Researcher: The target is a DUF4259 domain-containing protein from Janibacter: MILDEVLSAVQDDWVAEVEIYSLCLEAMSEEAGHDPDPVDVRAAAIEVAAGGVEQGLLVAGDLTRSGFVAWDLSPQESVARLREAWLGAAHPDVDWGEVAWFDSTEAGDARAGQSTSHS

The starting nanobody, numbered sequentially along its chain, is: QVQLQESGGGLVQPGGSLRLSCAASGSLAGVYPTGWYRQAPGKQREQVATIFSERVKKYADSVKGRFTISRDNAKNTVYLQMNSLKPEDTAVYYCNAILYSREEPFSESWGQGTQVTVSS

Predicted starting complex, target first:
């Protein structure tokens, strides 16, 4: 569910890791009826991002002045990198784009487009 | 490119409060995050506060607990509520916004700045 929201958002523009954190925070706050521990939100956000990359729906990278540049890493290496950077940050709510930026793959685009099918 | 206009600066006594506003004009599609920086005479510009979403905000250590950043999306405006002001908060405060989109992959906009002076 949250991953589908990320895939929808990435159709418009690239997504920073903090936006995934924000989506997780909102969903977890709504389910619990109160704001959750930021550490738990970070853990959930990492799993959403890692899941998207592992499933071949998202690609992790950097946002530069010329646009998105995918990391030259395998999905497994990208997941290891984003986990290390996010878990190593002093605060669970990292700076905008500090850990990673995300774009969708062709498979991710297809999944995001499923709800707009024509009969 | 987004155009930014700061307001709300002024002269205030130590312990006082000010609320800075940053009104954005132009397209904000894909513009996120927005923040405040400050520069005192003879010092480098430093981050004060950045808002990524209503629930995700970051503050410089020197202002935590005293300053609050917020955004009013209907007014396209970002605010910095500054409480318990100290002489070391004296600076020109700048609003900053970063535009990311596939049409314009990166641009950075700065306001002209608003002076905050804290002195007795």
């Amino acid at each position: 569910m949250i991953l589908d929201e990320v895939l929808s958002a990435v159709q418009d523009d690239w997504v920073a890791e903090v936006e995934i954190y924000s989506l997780c925070l909102e969903a977890m706050s709504e389910e619990a009826g109160h704001d959750p521990d930021p550490v738990d939100v970070r853990a959930a956000a990492i799993e959403v991002a890692a899941g998207g990359v592992e499933q071949g729906l998202l690609v992790a990278g950097d946002l530069t002045r010329s646009g998105f540049v995918a990391w030259d890493l395998s999905p497994q290496e990208s997941v290891a990198r984003l986990r290390e950077a996010w878990l190593g940050a002093a605060h669970p709510d990292v700076d905008w784009g500090e850990v990673a930026w995300f774009d969708s793959t062709e498979a991710g685009d297809a999944r995001a487009g499923q709800s707009t099918s024509h009969s | 490119q987004v155009q930014l206009q700061e307001s709300g600066g002024g002269l205030v006594q130590p312990g006082g409060s000010l609320r800075l506003s940053c009104a954005a004009s132009g397209s904000l599609a894909g513009v996120y995050p927005t923040g405040w920086y400050r520069q005192a005479p003879g010092k480098q510009r430093e981050q004060v506060a950045t808002i990524f979403s209503e629930r995700v905000k970051k503050y410089a250590d020197s202002v935590k607990g005293r300053f609050t950043i917020s955004r009013d999306n209907a007014k396209n405006t970002v605010y910095l509520q500054m409480n318990s002001l100290k002489p070391e908060d004296t600076a020109v405060y700048y609003c900053n916004a970063i535009l990311y989109s596939r049409e314009e992959p990166f641009s950075e906009s700065w306001g002209q700045g608003t002076q905050v002076t804290v002195s007795s």

Modeller: All structures and binding outcomes here are computed, not measured.

Researcher: What does G30A+R102Y do, in CDR1 and CDR3?

Modeller: It is predicted to be damaging. Neither the start nor this variant settles into a reliable pose, so contacts offer no explanation.

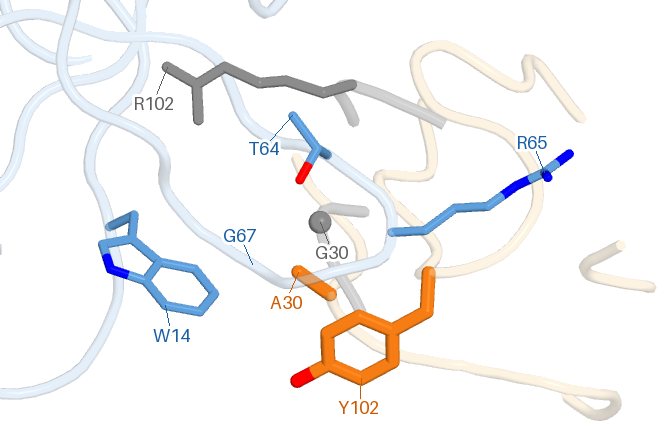
R102Y+G30A near target Trp14, Thr64, Arg65 and Gly67, with old side chains gray, new ones orange and target residues blue. The close-ups each come from a single predicted structure, whose polar contacts are dashed; a bond that most other predictions lack is treated as absent in the text.

Researcher: And Y100F+R102K+P105W, all in CDR3?

Modeller: This is also predicted to be damaging, again with no trustworthy pose to interpret. The start remains the working design.

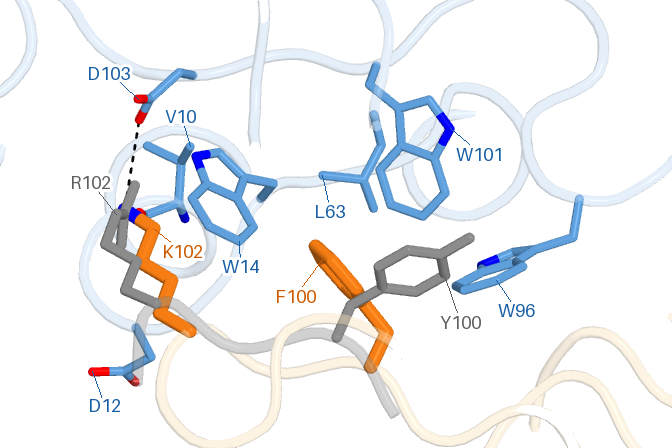
R102K+Y100F near target Trp14, Leu63, Trp96 and Asp103.

Researcher: What about Y32F in CDR1 with V56I+K58H in CDR2?

Modeller: The step is predicted to be strongly advantageous and becomes the working design. A credible pose appears. Ile56 lies against the target's Asp93 and its helical Val18, Tyr21, Ser22 and Leu25, a largely greasy patch suited to an aliphatic side chain. His58 meets the target loop at His91 and Asp93 to Asp95, hydrogen bonding to both aspartates and the Val94 backbone. Phe32 has no consistent contact, though no edit can be credited alone.

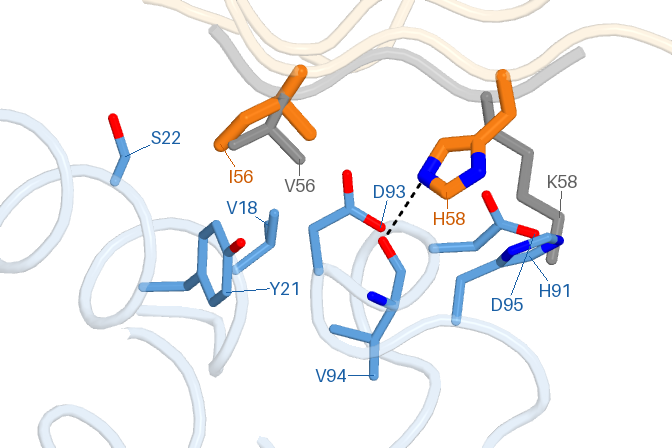
V56I+K58H near target Val18, Tyr21, Asp93 and Asp95.

Researcher: How does P33N+F52N+F106T fare, with an edit in each CDR?

Modeller: It is predicted to be severely damaging, and the pose dissolves. Pro33 rests on target Trp96, Phe52 on Val18 and Glu19, and Phe106 on Leu63, Arg65 and Trp96. Small polar replacements probably cover these surfaces poorly.

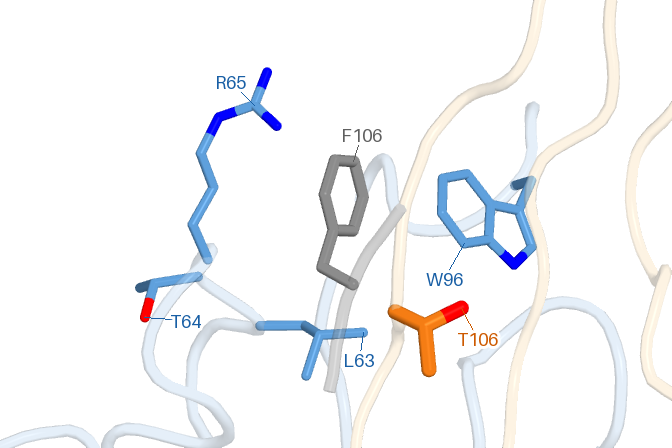
F106T near target Leu63, Thr64, Arg65 and Trp96.

Researcher: Take S53G+I56Y in CDR2 with P105D in CDR3.

Modeller: Heavy damage is predicted, with no dependable pose. Ser53 has no lasting contact to lose, but tyrosine may crowd Ile56's site on the helix. Replacing Pro105, which sits against target Trp14, Ser66 and Gly67, also adds negative charge facing an acidic protein.

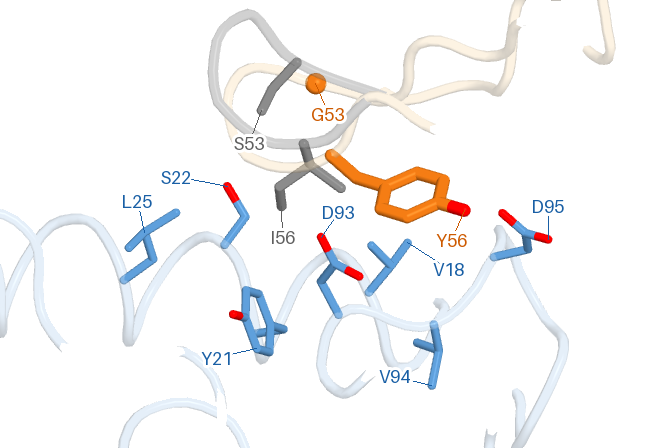
I56Y+S53G near target Val18, Tyr21, Leu25 and Asp93.

Researcher: What if the lysine returns, in H58K+P105L?

Modeller: That is predicted to be very damaging, and the pose is lost. Lysine might seem to suit target Asp93 and Asp95, but may not reproduce the histidine ring's packing and hydrogen bonds. Leu105 could equally be responsible.

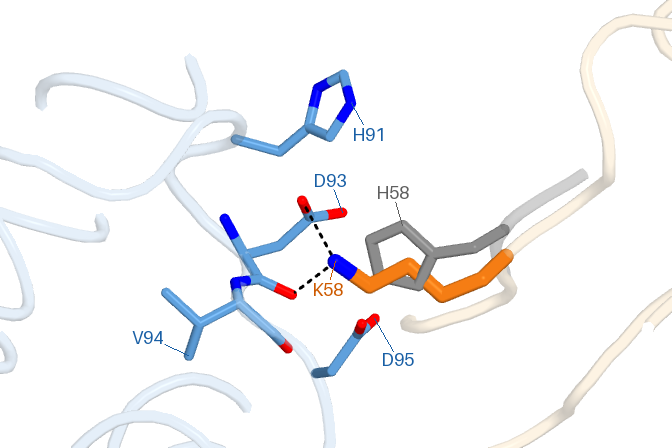
H58K near target His91, Asp93, Val94 and Asp95.

Researcher: And I98L+Y100D+R102P, along CDR3?

Modeller: These edits are predicted to be highly damaging, leaving no clear pose. Ile98 touches target Trp96, and Tyr100 lies on Leu63, Trp96 and Trp101. Arg102 contacts target Trp14, pairs with Asp103, and hydrogen bonds to the Val10 backbone and, through its own backbone, to Asp13. Proline has neither that charge nor a backbone NH, and Asp100 may be repelled by nearby acids.

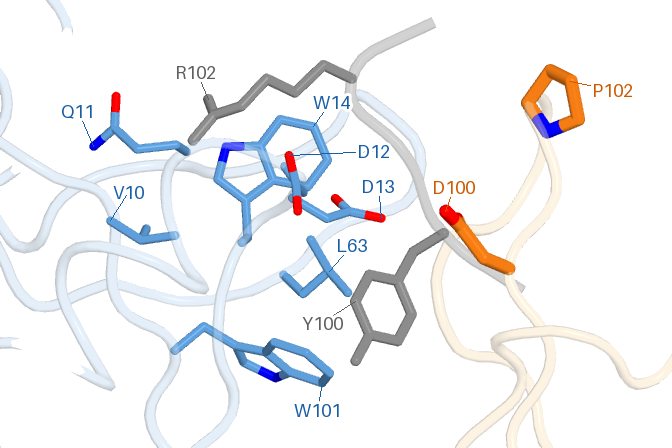
Y100D+R102P near target Val10, Asp13, Trp14 and Trp101.

Researcher: What happens with F52I+Y100V?

Modeller: The pair is predicted to be tolerated, with essentially no change, and is not carried forward. Val100 still reaches target Leu63, Trp96 and Trp101, so a ring seems unnecessary there. Ile52 keeps target Val18 but loses Glu19. Elsewhere, Pro105 gains target Arg65, while His58 loses its Val94 hydrogen bond and Asp95 packing.

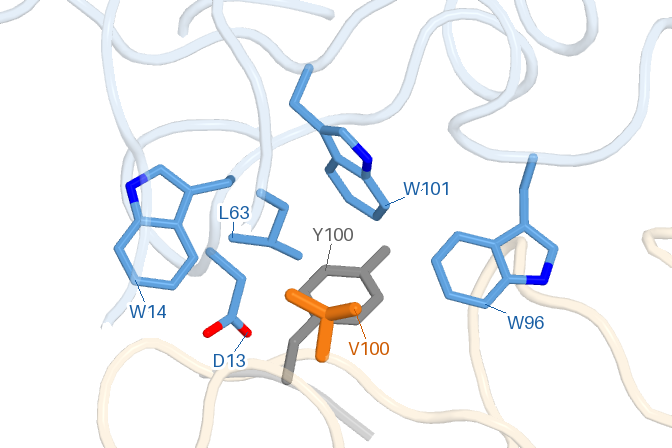
Y100V near target Leu63, Trp96 and Trp101.

Researcher: Consider larger aromatics in CDR3, R102Y+F106W.

Modeller: The change is predicted to be severely damaging, with no convincing pose. Tyrosine cannot make Arg102's salt bridge to target Asp103, and tryptophan may be too bulky for Phe106's place beside Leu63.

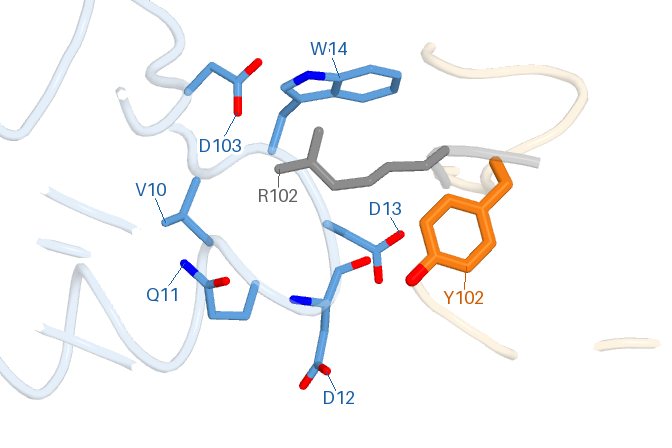
R102Y near target Val10, Asp13, Trp14 and Asp103.

Researcher: How about I56F+H58T+R102P?

Modeller: Major damage is predicted, and again the pose disappears. Ile56's fit on the target helix, His58's bonds to the loop and Arg102's salt bridge are all disturbed together, so the cause cannot be separated.

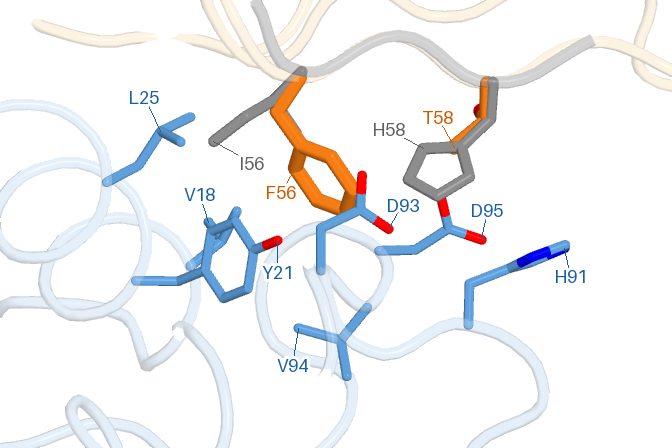
I56F+H58T near target Val18, Tyr21, Asp93 and Asp95.

Researcher: And F52V+R55P, within CDR2?

Modeller: It is predicted to be strongly damaging and has no reliable pose. Arg55 lies along target Leu25, forms salt bridges with Glu26 and Asp35, and hydrogen bonds to Ser29. Proline offers neither reach nor charge and may distort the loop, while valine likely covers less of target Val18 and Glu19 than Phe52.

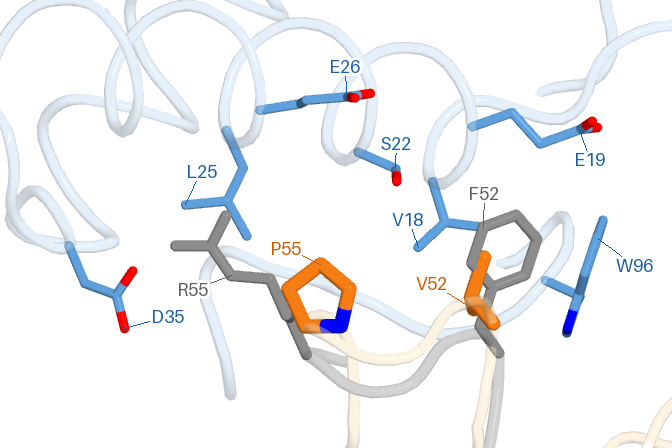
F52V+R55P near target Val18, Leu25, Glu26 and Asp35.

Researcher: What does Y100K+P105G do?

Modeller: It is predicted to be advantageous and becomes the working design. Lys100 keeps Tyr100's packing on target Trp96 and Trp101, gives up Leu63, and adds salt bridges to Asp13 and Glu19 and a hydrogen bond to the Trp14 backbone. A long chain with a charged tip plausibly suits this mix of rings and acids. Gly105 only grazes target Trp14 and Arg65, though its flexibility may contribute. Phe32 gains target Trp96 as Phe106 leaves it, and His58 and Arg102 each lose a hydrogen bond.

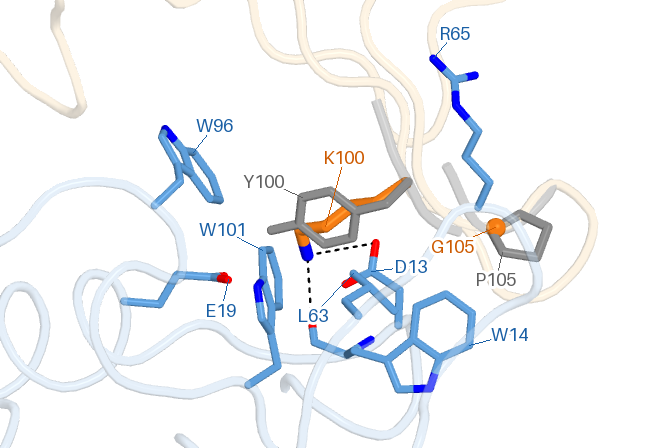
Y100K+P105G near target Asp13, Trp14, Glu19 and Trp101.

Researcher: From there, F52N+G105W?

Modeller: This is predicted to be very damaging, with the pose gone. Phe52 now spans target Val18, Glu19, Ser22 and Trp96, which asparagine probably cannot cover. Tryptophan also brings considerable bulk where Gly105 has none.

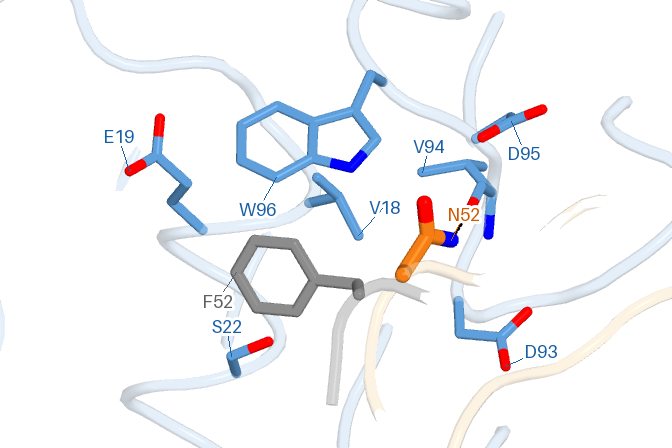
F52N near target Val18, Glu19, Ser22 and Trp96.

Researcher: What about R55N+I56M+H58F?

Modeller: The trio is predicted to be highly damaging, and no firm pose remains. Asn55 lacks the charge for target Glu26 and Asp35, Met56 trades a branched shape for a flexible one, and Phe58's ring cannot hydrogen bond to the Asp93 backbone. Any of these could matter.

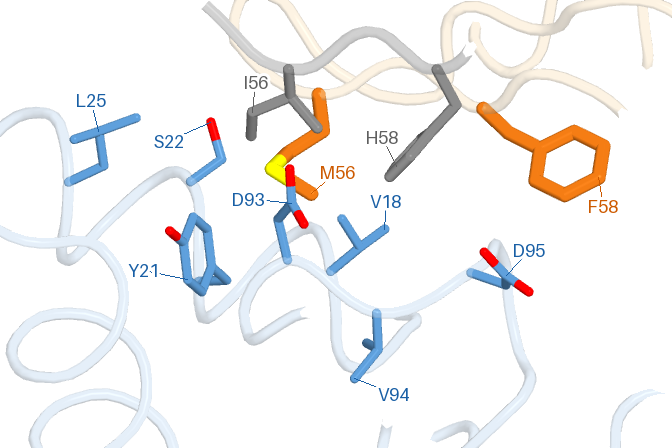
I56M+H58F near target Val18, Tyr21, Leu25 and Asp93.

Researcher: And T34W in CDR1 with F52I+I56V?

Modeller: It is predicted to be damaging, though a pose survives. Thr34 only brushes target Trp96, and Trp34 finds no steady partner. Ile52 keeps just target Val18, and Val56 just Tyr21 and Ser22. Phe32 loses target Trp96 and Arg55 loses Ser29, while Val31 gains Glu19 and Ser53 bonds to Ser22. Since Ile52 is tolerated in an earlier pairing, the cost may come from thinning both contacts together, or from Trp34.

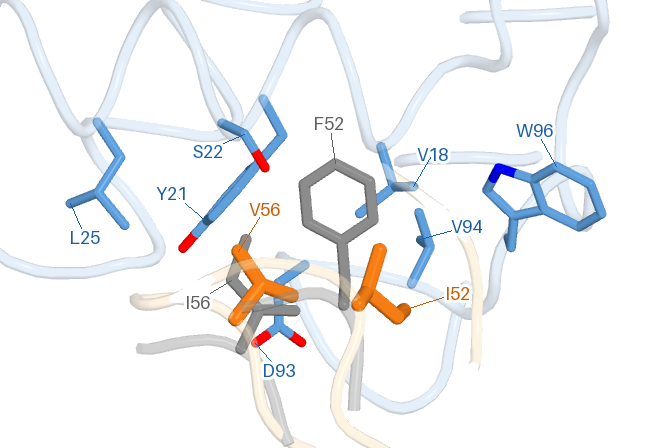
I56V+F52I near target Val18, Tyr21, Ser22 and Leu25.

Researcher: How does P33S+F52Y+F106Y fare?

Modeller: This step is predicted to be advantageous, giving a new working design. Ser33 touches target Trp96, which Pro33 no longer holds. Tyr52 keeps target Val18, Glu19 and Trp96 but not Ser22. Tyr106 stays on target Leu63, leaves Trp101, and gains a backbone-to-backbone hydrogen bond with Thr64 on the strand. Phe32 spreads onto target Ala16, Val18 and Glu19, while Lys100 leaves Trp96. Neither new hydroxyl on the rings shows a hydrogen bond to the target, so the gain may reflect better seating of the loops.

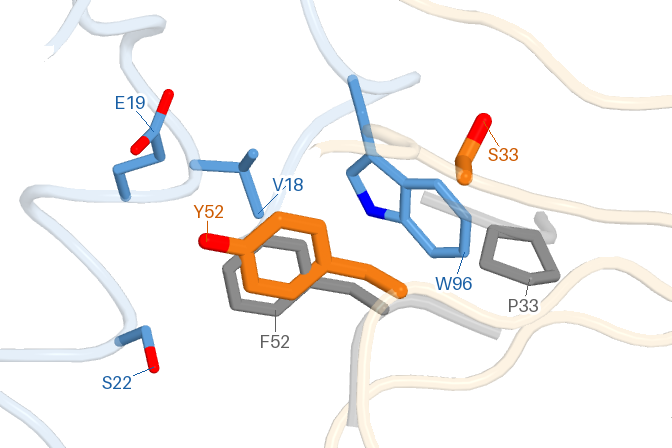
F52Y+P33S near target Val18, Glu19, Ser22 and Trp96.

Researcher: What about Y52F+R55H?

Modeller: The pair is predicted to be damaging. His55 keeps target Leu25 but loses Arg55's Ser29 hydrogen bond and Asp35 salt bridge, presumably being shorter and mostly neutral. Phe52 loses target Trp96. His58 gains loop contacts, but Phe32, Thr50 and Ile56 each shed some packing.

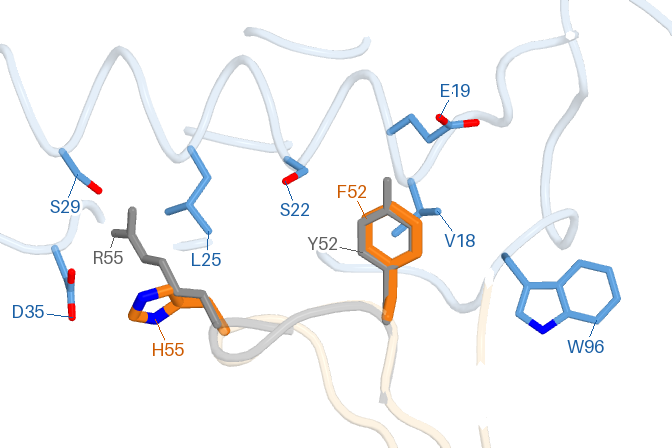
Y52F+R55H near target Val18, Ser29, Asp35 and Trp96.

Researcher: And A29S in CDR1 with I98R in CDR3?

Modeller: That is predicted to be damaging. Binder position 29 makes no stable contact either way. Unlike Ile98, now without a steady partner, Arg98 packs on target Trp96 and pairs with Asp95. However, His58 loses its hydrogen bond to target Asp93 while gaining Asp95 packing, Ile56 loses Asp93, and Thr50 loses Trp96. The new salt bridge may come at the expense of CDR2's fit.

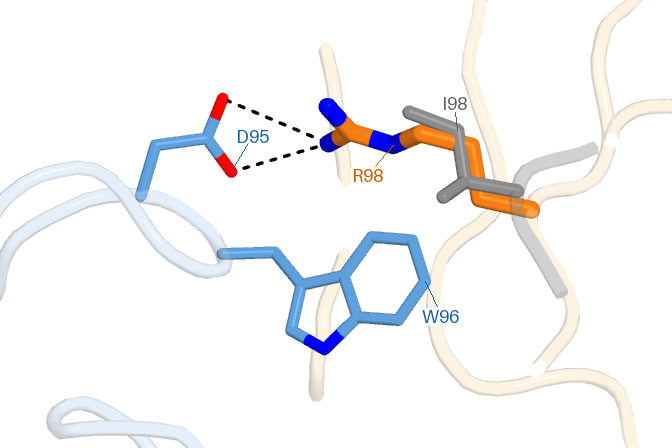
I98R near target Asp95 and Trp96.

Researcher: What does K57T+H58N+Y106R do?

Modeller: Damage is predicted, and the working design stays. Thr57 drops Lys57's faint touch on target Trp96. Asn58 merely skims target Val94 and Trp96, losing histidine's hold on His91 and Asp93. Arg106 keeps the Leu63 packing and Thr64 backbone bond and adds a salt bridge to target Glu98. That apparently cannot offset the losses, which include Phe32 and Ser33 leaving target Trp96, and Ile56 leaving Val18.

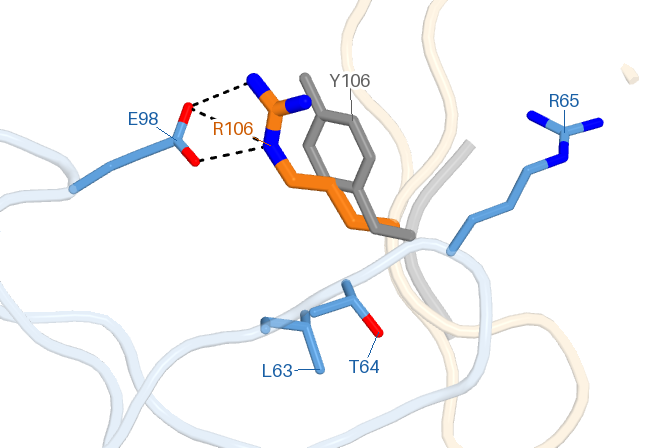
Y106R near target Leu63, Thr64, Arg65 and Glu98.

Researcher: Which design comes out best overall?

Modeller: The one carrying Y32F+P33S+F52Y+V56I+K58H+Y100K+P105G+F106Y. It is predicted to be far better than the start, with moderate confidence in its interface.

Its sequence is: QVQLQESGGGLVQPGGSLRLSCAASGSLAGVFSTGWYRQAPGKQREQVATIYSERIKHYADSVKGRFTISRDNAKNTVYLQMNSLKPEDTAVYYCNAILKSREEGYSESWGQGTQVTVSS

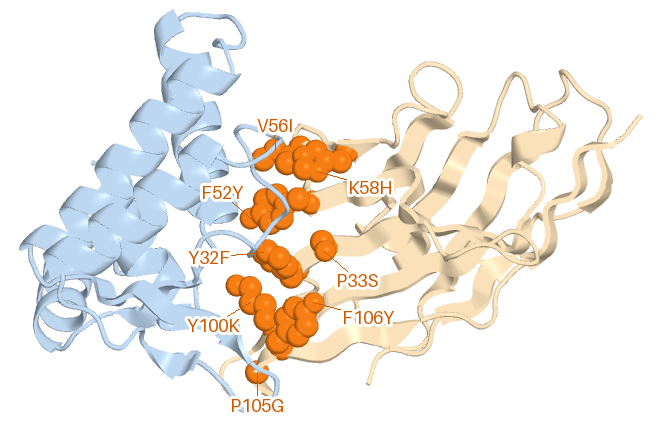
The whole final complex, with the target pale blue, the binder pale orange and side chains differing from the start as orange spheres.

Researcher: What does this target want from a binder?

Modeller: The predictions favor a hydrophobic core ringed by positive charge, though the edits come in groups and individual preferences are inferred. Aromatic Phe32 and Tyr52 and branched Ile56 cover target Val18 and Trp96, with Ser33 and Thr50 also touching that tryptophan and Ile56 extending along the helix. His58 supplies both a ring and a hydrogen bond at target Asp93.

Around them, long basic side chains meet the target's acids: Arg55 with Asp35, Lys100 with Asp13 and Glu19, and Arg102 with Asp103. Flexible Gly105 and a medium-sized ring at 106 accompany packing on target Leu63 and a backbone bond to Thr64.

The predictions argue against small polar residues at 52, aromatics at 56, replacing His58, Arg55 or Arg102, acids or added bulk at 105, and aspartate at 100. They also disfavor extra salt bridges that come with a loosened grip on the target's Asp93 and Trp96.